Engineer: The target is a LuxR C-terminal-related transcriptional regulator from Enterobacteriaceae.

Target sequence: MRKPQASLYEIPFSSEDIKRYTDGERFLMNVIFLSDNYYLCVGTSRARFNVTFVEGMKEVDTLCDLPSSSTCVVAIEHNVLRNEAIKHLKKRGCRYIVLLNEIEQGCYVKINGTVYSSLHFNIKRLRRLLHFLHSLKQSHFTRREYDVLKLSHLENNKIARALQLSEKTTSTYRVKIQEKLNMRAKNMLAMHRIKSVIVDQRFESGSG

Starting binder: NIEEFIDEPSLDDFSYFLLKVQEFFENLESNGVDPEEIKKLRKKIDKKIVKKVDKLVEEEEEEEEEEEE

Co-folded model of the target and the binder:
Amino acid sequence: MRKPQASLYEIPFSSEDIKRYTDGERFLMNVIFLSDNYYLCVGTSRARFNVTFVEGMKEVDTLCDLPSSSTCVVAIEHNVLRNEAIKHLKKRGCRYIVLLNEIEQGCYVKINGTVYSSLHFNIKRLRRLLHFLHSLKQSHFTRREYDVLKLSHLENNKIARALQLSEKTTSTYRVKIQEKLNMRAKNMLAMHRIKSVIVDQRFESGSG
Amino acid sequence: NIEEFIDEPSLDDFSYFLLKVQEFFENLESNGVDPEEIKKLRKKIDKKIVKKVDKLVEEEEEEEEEEEE
């Protein structure tokens, strides 16, 4: 039997840590929420976030002017806009998390210094996640897991052939990737979208 | 304890509700509904969304105050 959403990440927070955060963080946290989802923007603007409704590259390009002290939530579903937003935030040195529909509610994962969590959230949990962002333990892909992830736009047999692995071994790596990411959607479309977020982001980091 | 932080039992009414409203309007667009009718409906729904979200935020704030006592 498989543990589909068992996380490999450490749980860094106690009830006392959460209470301390709540007691000390009643004041405003200047967080910028970026989304191409209109209703998510409308609703989130009521919860004391500075919200930017992203309709295209015009809004994404304004991120190059952000102060490095800024904290951002990236809730952009369009792959190109999301990846360009992340690129700007990394270049500016901003703190950020990325919200993805493919990650299970109540879960997160930190990979290569970037925190990914679920687009299915409430405000209290989101603010707590942002507060403890640097305390979260990082997960790592092995080289083979990363190799499989890079090809996740392909069917399993083609991945296996390209990496000179059996299809069974390739499938095992896919399952390990899905478990590390706490994925709720595990089909090829979900894997392709996750590849786009994580692999494209890694290339941008390597260029610096 | 991250699981306690994240696993609070609830429908996540905040984002789940908003995502469903967005999906509803995207379906209207893909089905070719008149853009002007969609615009009228958006204006009406936006006010209801704001009212519901304001209640949810107030409820979260009230829960936090009770926990501190």

Analyst: All structures and binding outcomes here are computer predictions, not measurements.

Engineer: The first variant puts tyrosine in place of the binder's Phe5 and tryptophan in place of Ile6, both in helix 1 without steady target contact. Does binding improve?

Analyst: No, predicted binding is neither better nor worse. Neither new ring engages the target, though the binder's Asp12 gains a hydrogen bond to target Asn122.

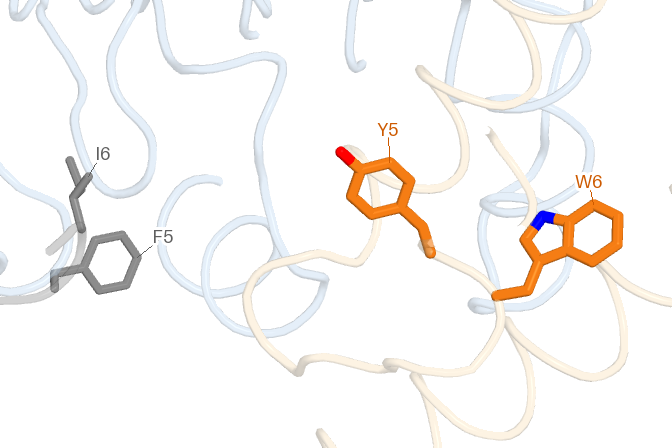
Tyr5 and Trp6, with the old binder overlaid on the new pose; close-ups show old side chains gray, new ones orange and target residues blue, though none is near enough here. Dashes in these pictures mark polar contacts in a single prediction; the description keeps to bonds found in a majority of the models.

Engineer: Take threonine in place of Ile6 and phenylalanine in place of Gln22. In helix 2, Gln22 packs against target Asn37 and Tyr39 and hydrogen-bonds to the backbone of Tyr38 and Tyr39. How would that fare?

Analyst: Likely worse than the starting design. Thr6 makes no steady contact. Phe22 keeps the packing but cannot form those hydrogen bonds, which probably explains the loss.

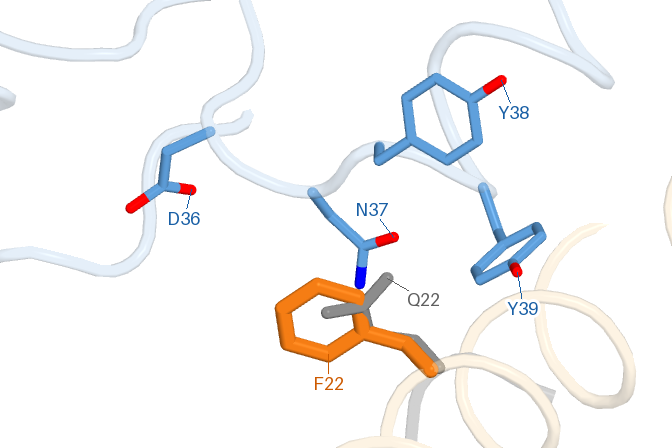
Phenylalanine in place of Gln22, beside target Asn37, Tyr38 and Tyr39.

Engineer: Do alanine in place of Ile2, off the interface, and lysine in place of Leu18 weaken or strengthen association? Leu18, in helix 2, rests against target Tyr39, Leu40 and Gly43.

Analyst: They weaken it greatly in the prediction, leaving no reliable pose. Burying a charge against that hydrophobic patch is the likely cause.

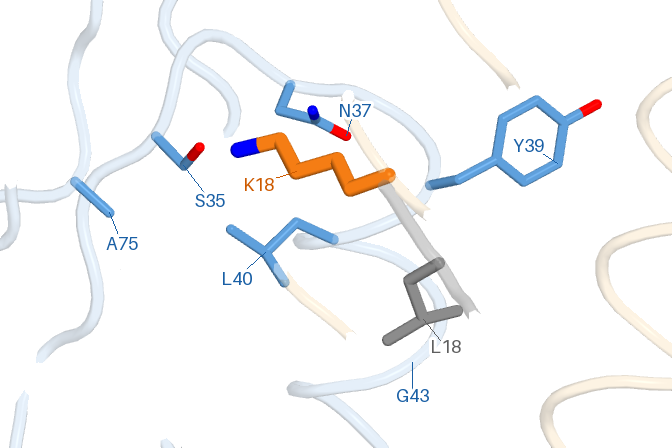
Lysine in place of Leu18, overlaid on the earlier pose near target Tyr39, Leu40 and Gly43.

Engineer: In helix 3, Asp46 hydrogen-bonds to target Tyr38 and Tyr39. Does isoleucine in its place, with valine in place of Ile2, disrupt association?

Analyst: No, predicted association is essentially unaffected. Val2 stays off the target, and Ile46 packs against Tyr38. The pose shifts: binder Gln22 loses its hydrogen bond to target Tyr39, while binder Glu60 gains a salt bridge to Arg127. These changes may offset each other.

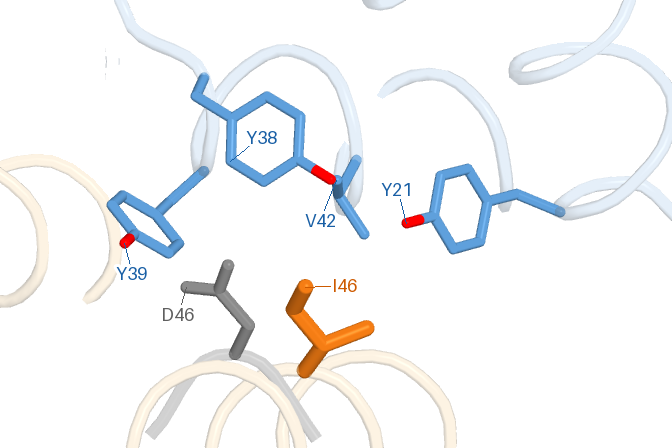
Isoleucine in place of Asp46, near target Tyr38 and Tyr39.

Engineer: Is leucine in place of Ile6, with glutamate in place of the hydrophobic contact residue Leu18, an improvement?

Analyst: No, a large predicted regression, with no dependable pose. Both charges have now fared badly at 18, suggesting that the patch needs a nonpolar partner.

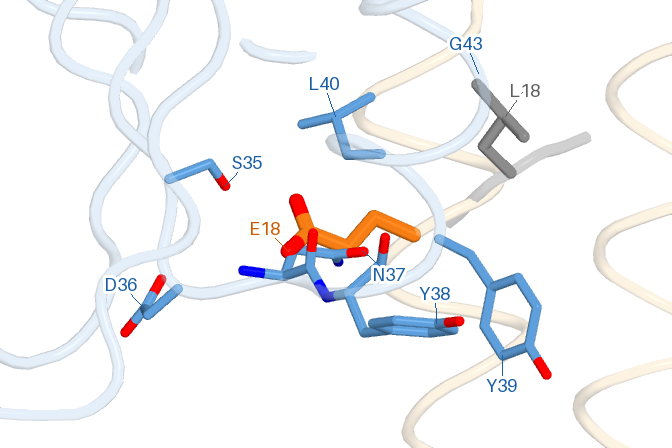
Glutamate in place of Leu18, overlaid on the earlier pose near target Tyr39, Leu40 and Gly43.

Engineer: How would the binder fare with lysine in place of Glu3 and glutamine in place of Glu65, in helix 3? Neither glutamate holds a steady contact.

Analyst: Likely on par with the starting design. The new residues don't engage the target either.

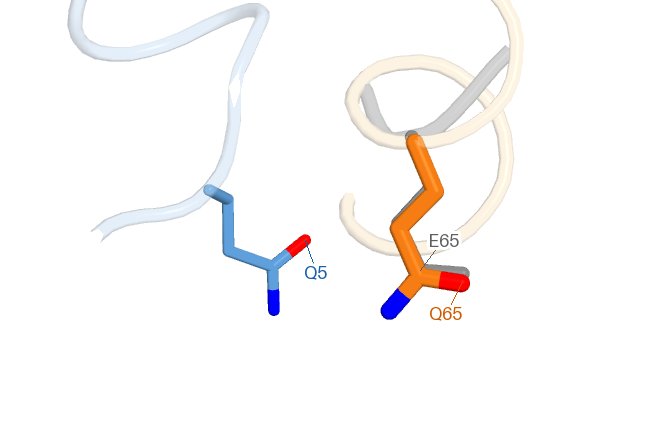
Glutamine in place of Glu65, near target Gln5, with the old binder overlaid on the new pose.

Engineer: Next come lysine in place of Glu4, off the interface, and aspartate in place of Glu60. In helix 3, Glu60 touches target Ile123 and hydrogen-bonds to the Lys124 backbone. Weaker or stronger?

Analyst: Neither, by the prediction. Lys4 stays out of contact. The pose shifts and the shorter Asp60 bonds to the Ile123 backbone instead, apparently an even trade.

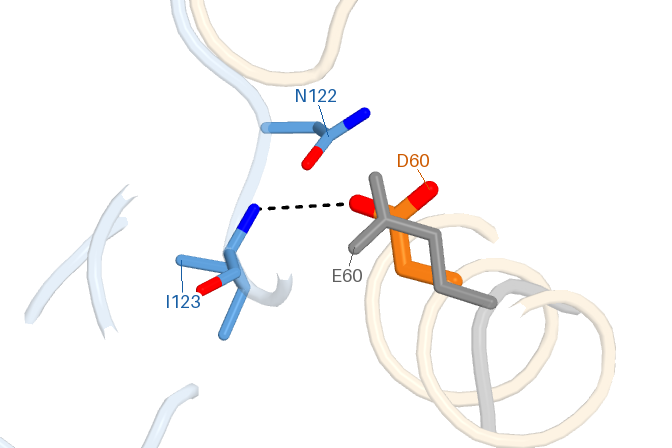
Aspartate in place of Glu60, near target Asn122 and Ile123, with the old binder overlaid on the new pose.

Engineer: Does methionine in place of that same Glu60 disrupt association, alongside valine in place of Ile45, a helix 3 residue without steady contact?

Analyst: No, predicted association is promoted, and this becomes the current lead. Val45 packs against target Tyr39, and Met60 against Ile123 and Arg127. Added nonpolar contact may outweigh the lost hydrogen bond, but either substitution could be responsible.

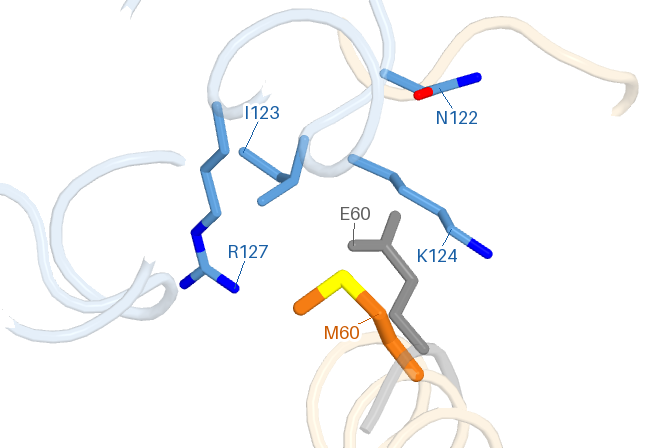
Methionine in place of Glu60, near target Ile123, Lys124 and Arg127.

Engineer: Further along helix 3, Glu64 grazes target Arg127, and Glu67 forms a salt bridge with Lys124. Do methionine in place of Glu64 and lysine in place of Glu67 improve on the current lead?

Analyst: No, modelled binding is about the same. Met64 makes no steady contact and Lys67 sits near the like-charged Lys124, which binder Met60 now touches. The salt bridge seems dispensable, perhaps because it is exposed to water.

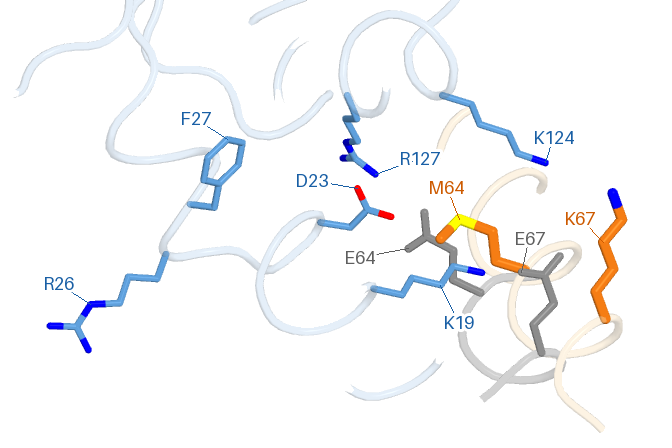
Methionine in place of Glu64 and lysine in place of Glu67, near target Lys124 and Arg127.

Engineer: Suppose helix 2 carries isoleucine in place of Phe14 and phenylalanine in place of Leu19. Phe14 spans target Gly43, Thr44, Phe121, Asn122 and Ile123, with a backbone hydrogen bond to Phe121. Leu19 touches Leu119. How would that fare?

Analyst: Likely worse than the current lead. Ile14 loses Gly43, Thr44 and the backbone bond. Phe19 adds target Asn37 and His120, and other contacts appear elsewhere, but these probably cannot replace the ring bridging both sides of the site.

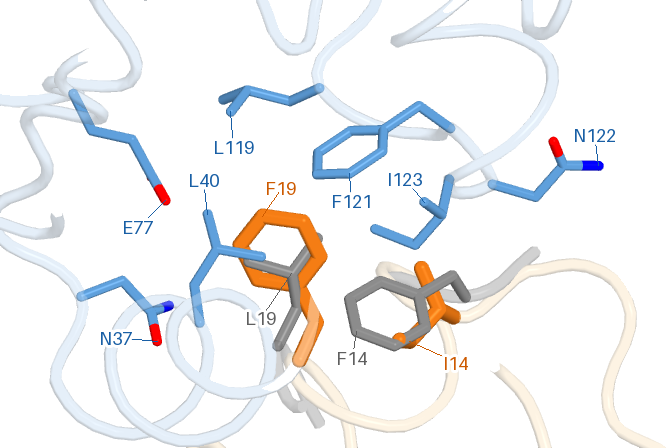
Isoleucine in place of Phe14 and phenylalanine in place of Leu19, near target Asn37, Leu119, Phe121 and Ile123.

Engineer: Do proline in place of Leu11, a loop residue off the interface, and serine in place of Val53 weaken or strengthen association? Val53, in helix 3, lies against target Gly43 and Arg46.

Analyst: They strengthen it in the prediction, giving a new lead. Ser53 keeps the same partners and Pro11 has none. Binder Asp13, Leu19 and Asp46 gain packing against target Phe121, His120 and Tyr38, respectively. Proline might stiffen the loop, or serine allow a closer fit.

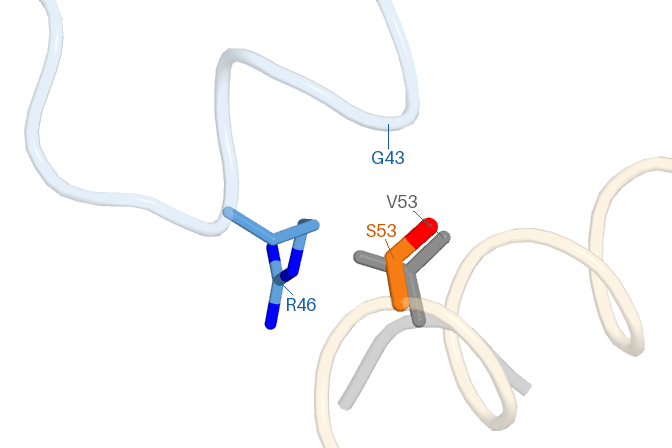
Serine in place of Val53, beside target Gly43 and Arg46.

Engineer: The loop's Asp12 only brushes target Asn122 and Arg125, and Ser30 in helix 2 has no steady contact. Do glutamate in place of Asp12 and alanine in place of Ser30 disrupt association?

Analyst: No, it is computed to be about unchanged. Glu12 just brushes Asn122 and Ala30 stays clear. Binder Asp54 gains packing against target Arg46, to little apparent effect.

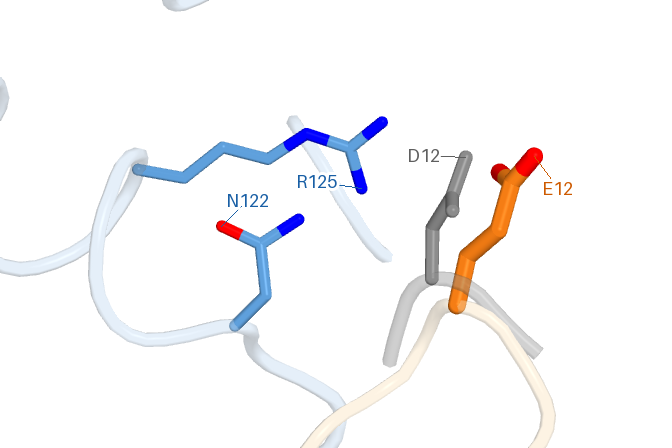
Glutamate in place of Asp12, near target Asn122 and Arg125.

Engineer: Is methionine in place of Phe17, with valine in place of Ile49, an improvement? Phe17 in helix 2 has no steady contact, while Ile49 in helix 3 touches target Tyr39 and Val42.

Analyst: Yes, a predicted improvement, and it becomes the current lead. Met17 stays off the target and Val49 keeps only Tyr39. Binder Asp12 gains a hydrogen bond to target Asn122, and Asp54 packs against Arg46. However, binder Asp13 loses its packing and Phe14 its backbone bond, so the contacts don't clearly explain the gain.

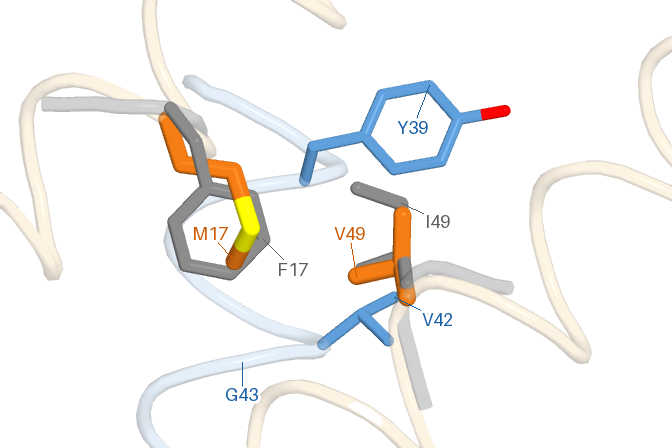
Valine in place of Ile49 and methionine in place of Phe17, near target Tyr39, Val42 and Gly43.

Engineer: How would the binder fare with lysine in place of that Val49, which rests on target Tyr39, and glutamine in place of the noncontacting Glu65?

Analyst: Likely far worse than the current lead, with no credible pose. Gln65 was tolerated earlier, so suspicion falls on the long, charged lysine in a nonpolar spot.

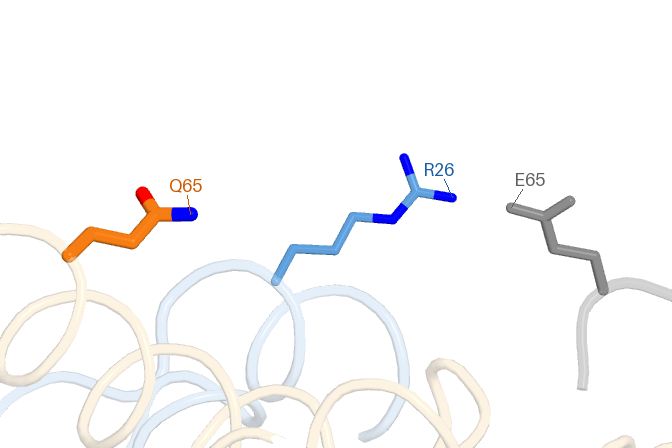
Glutamine in place of Glu65, overlaid on the earlier pose near target Arg26.

Engineer: In helix 2, Ser15 touches target Phe121 and hydrogen-bonds to the backbone of Leu119 and Phe121, while Gln22 bonds to that of Tyr38 and Tyr39. Do leucine in place of Ser15 and aspartate in place of Gln22 weaken or strengthen association?

Analyst: They are predicted to weaken it. Leu15 packs against target Leu40 and Leu119, and Asp22 hydrogen-bonds to Asn37, but both lose their backbone bonds. Despite new packing nearby, binder Phe14 also loses Thr44, Phe121 and Asn122, perhaps displaced by the bulkier leucine.

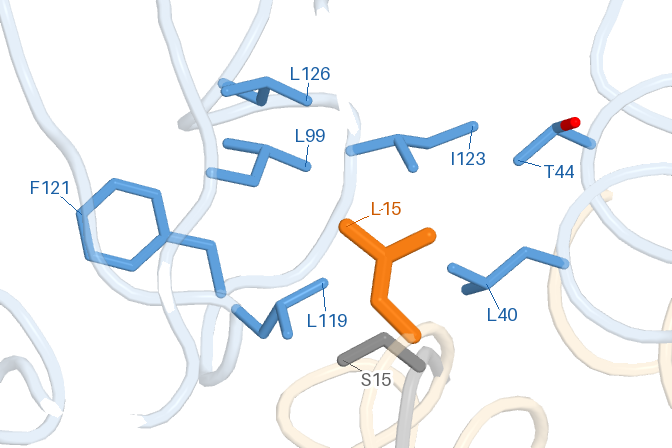
Leucine in place of Ser15, near target Leu40, Leu119 and Phe121.

Engineer: Which design is best overall?

Analyst: The one carrying Pro11, Met17, Val45, Val49, Ser53 and Met60. It has a confidently modelled interface and far better predicted binding than the start.

Final binder: NIEEFIDEPSPDDFSYMLLKVQEFFENLESNGVDPEEIKKLRKKVDKKVVKKSDKLVEEMEEEEEEEEE

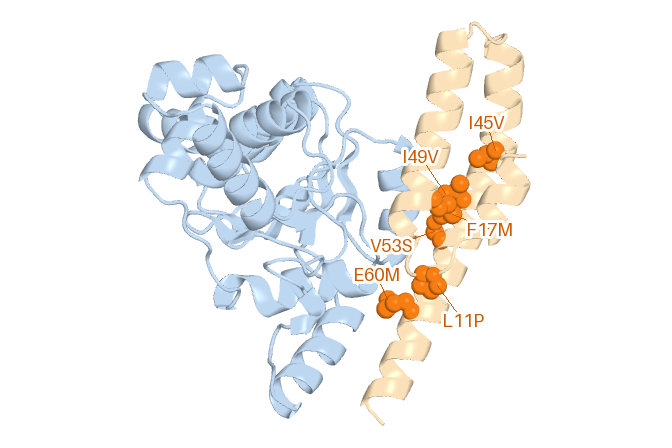
The final complex, with the target pale blue, the binder pale orange and substituted side chains as orange spheres.

Engineer: What does this target want from a binder?

Analyst: The predictions favor helices 2 and 3 enclosing target Tyr39 and covering Gly43. On helix 2, that means aromatic Phe14 reaching across to Phe121 and Ile123, nonpolar Leu18, and Ser15 and Gln22 hydrogen-bonding to the target's backbone. On helix 3, they favor compact nonpolar residues at 45 and 49, a small one at 53 and methionine beside target Ile123 at 60, though paired substitutions leave individual credit uncertain.

The tested helix 1 positions and the acidic tail appear tolerant. The predictions argue against charge at 18, lysine at 49, a smaller side chain at 14, and giving up the backbone bonds at 15 and 22.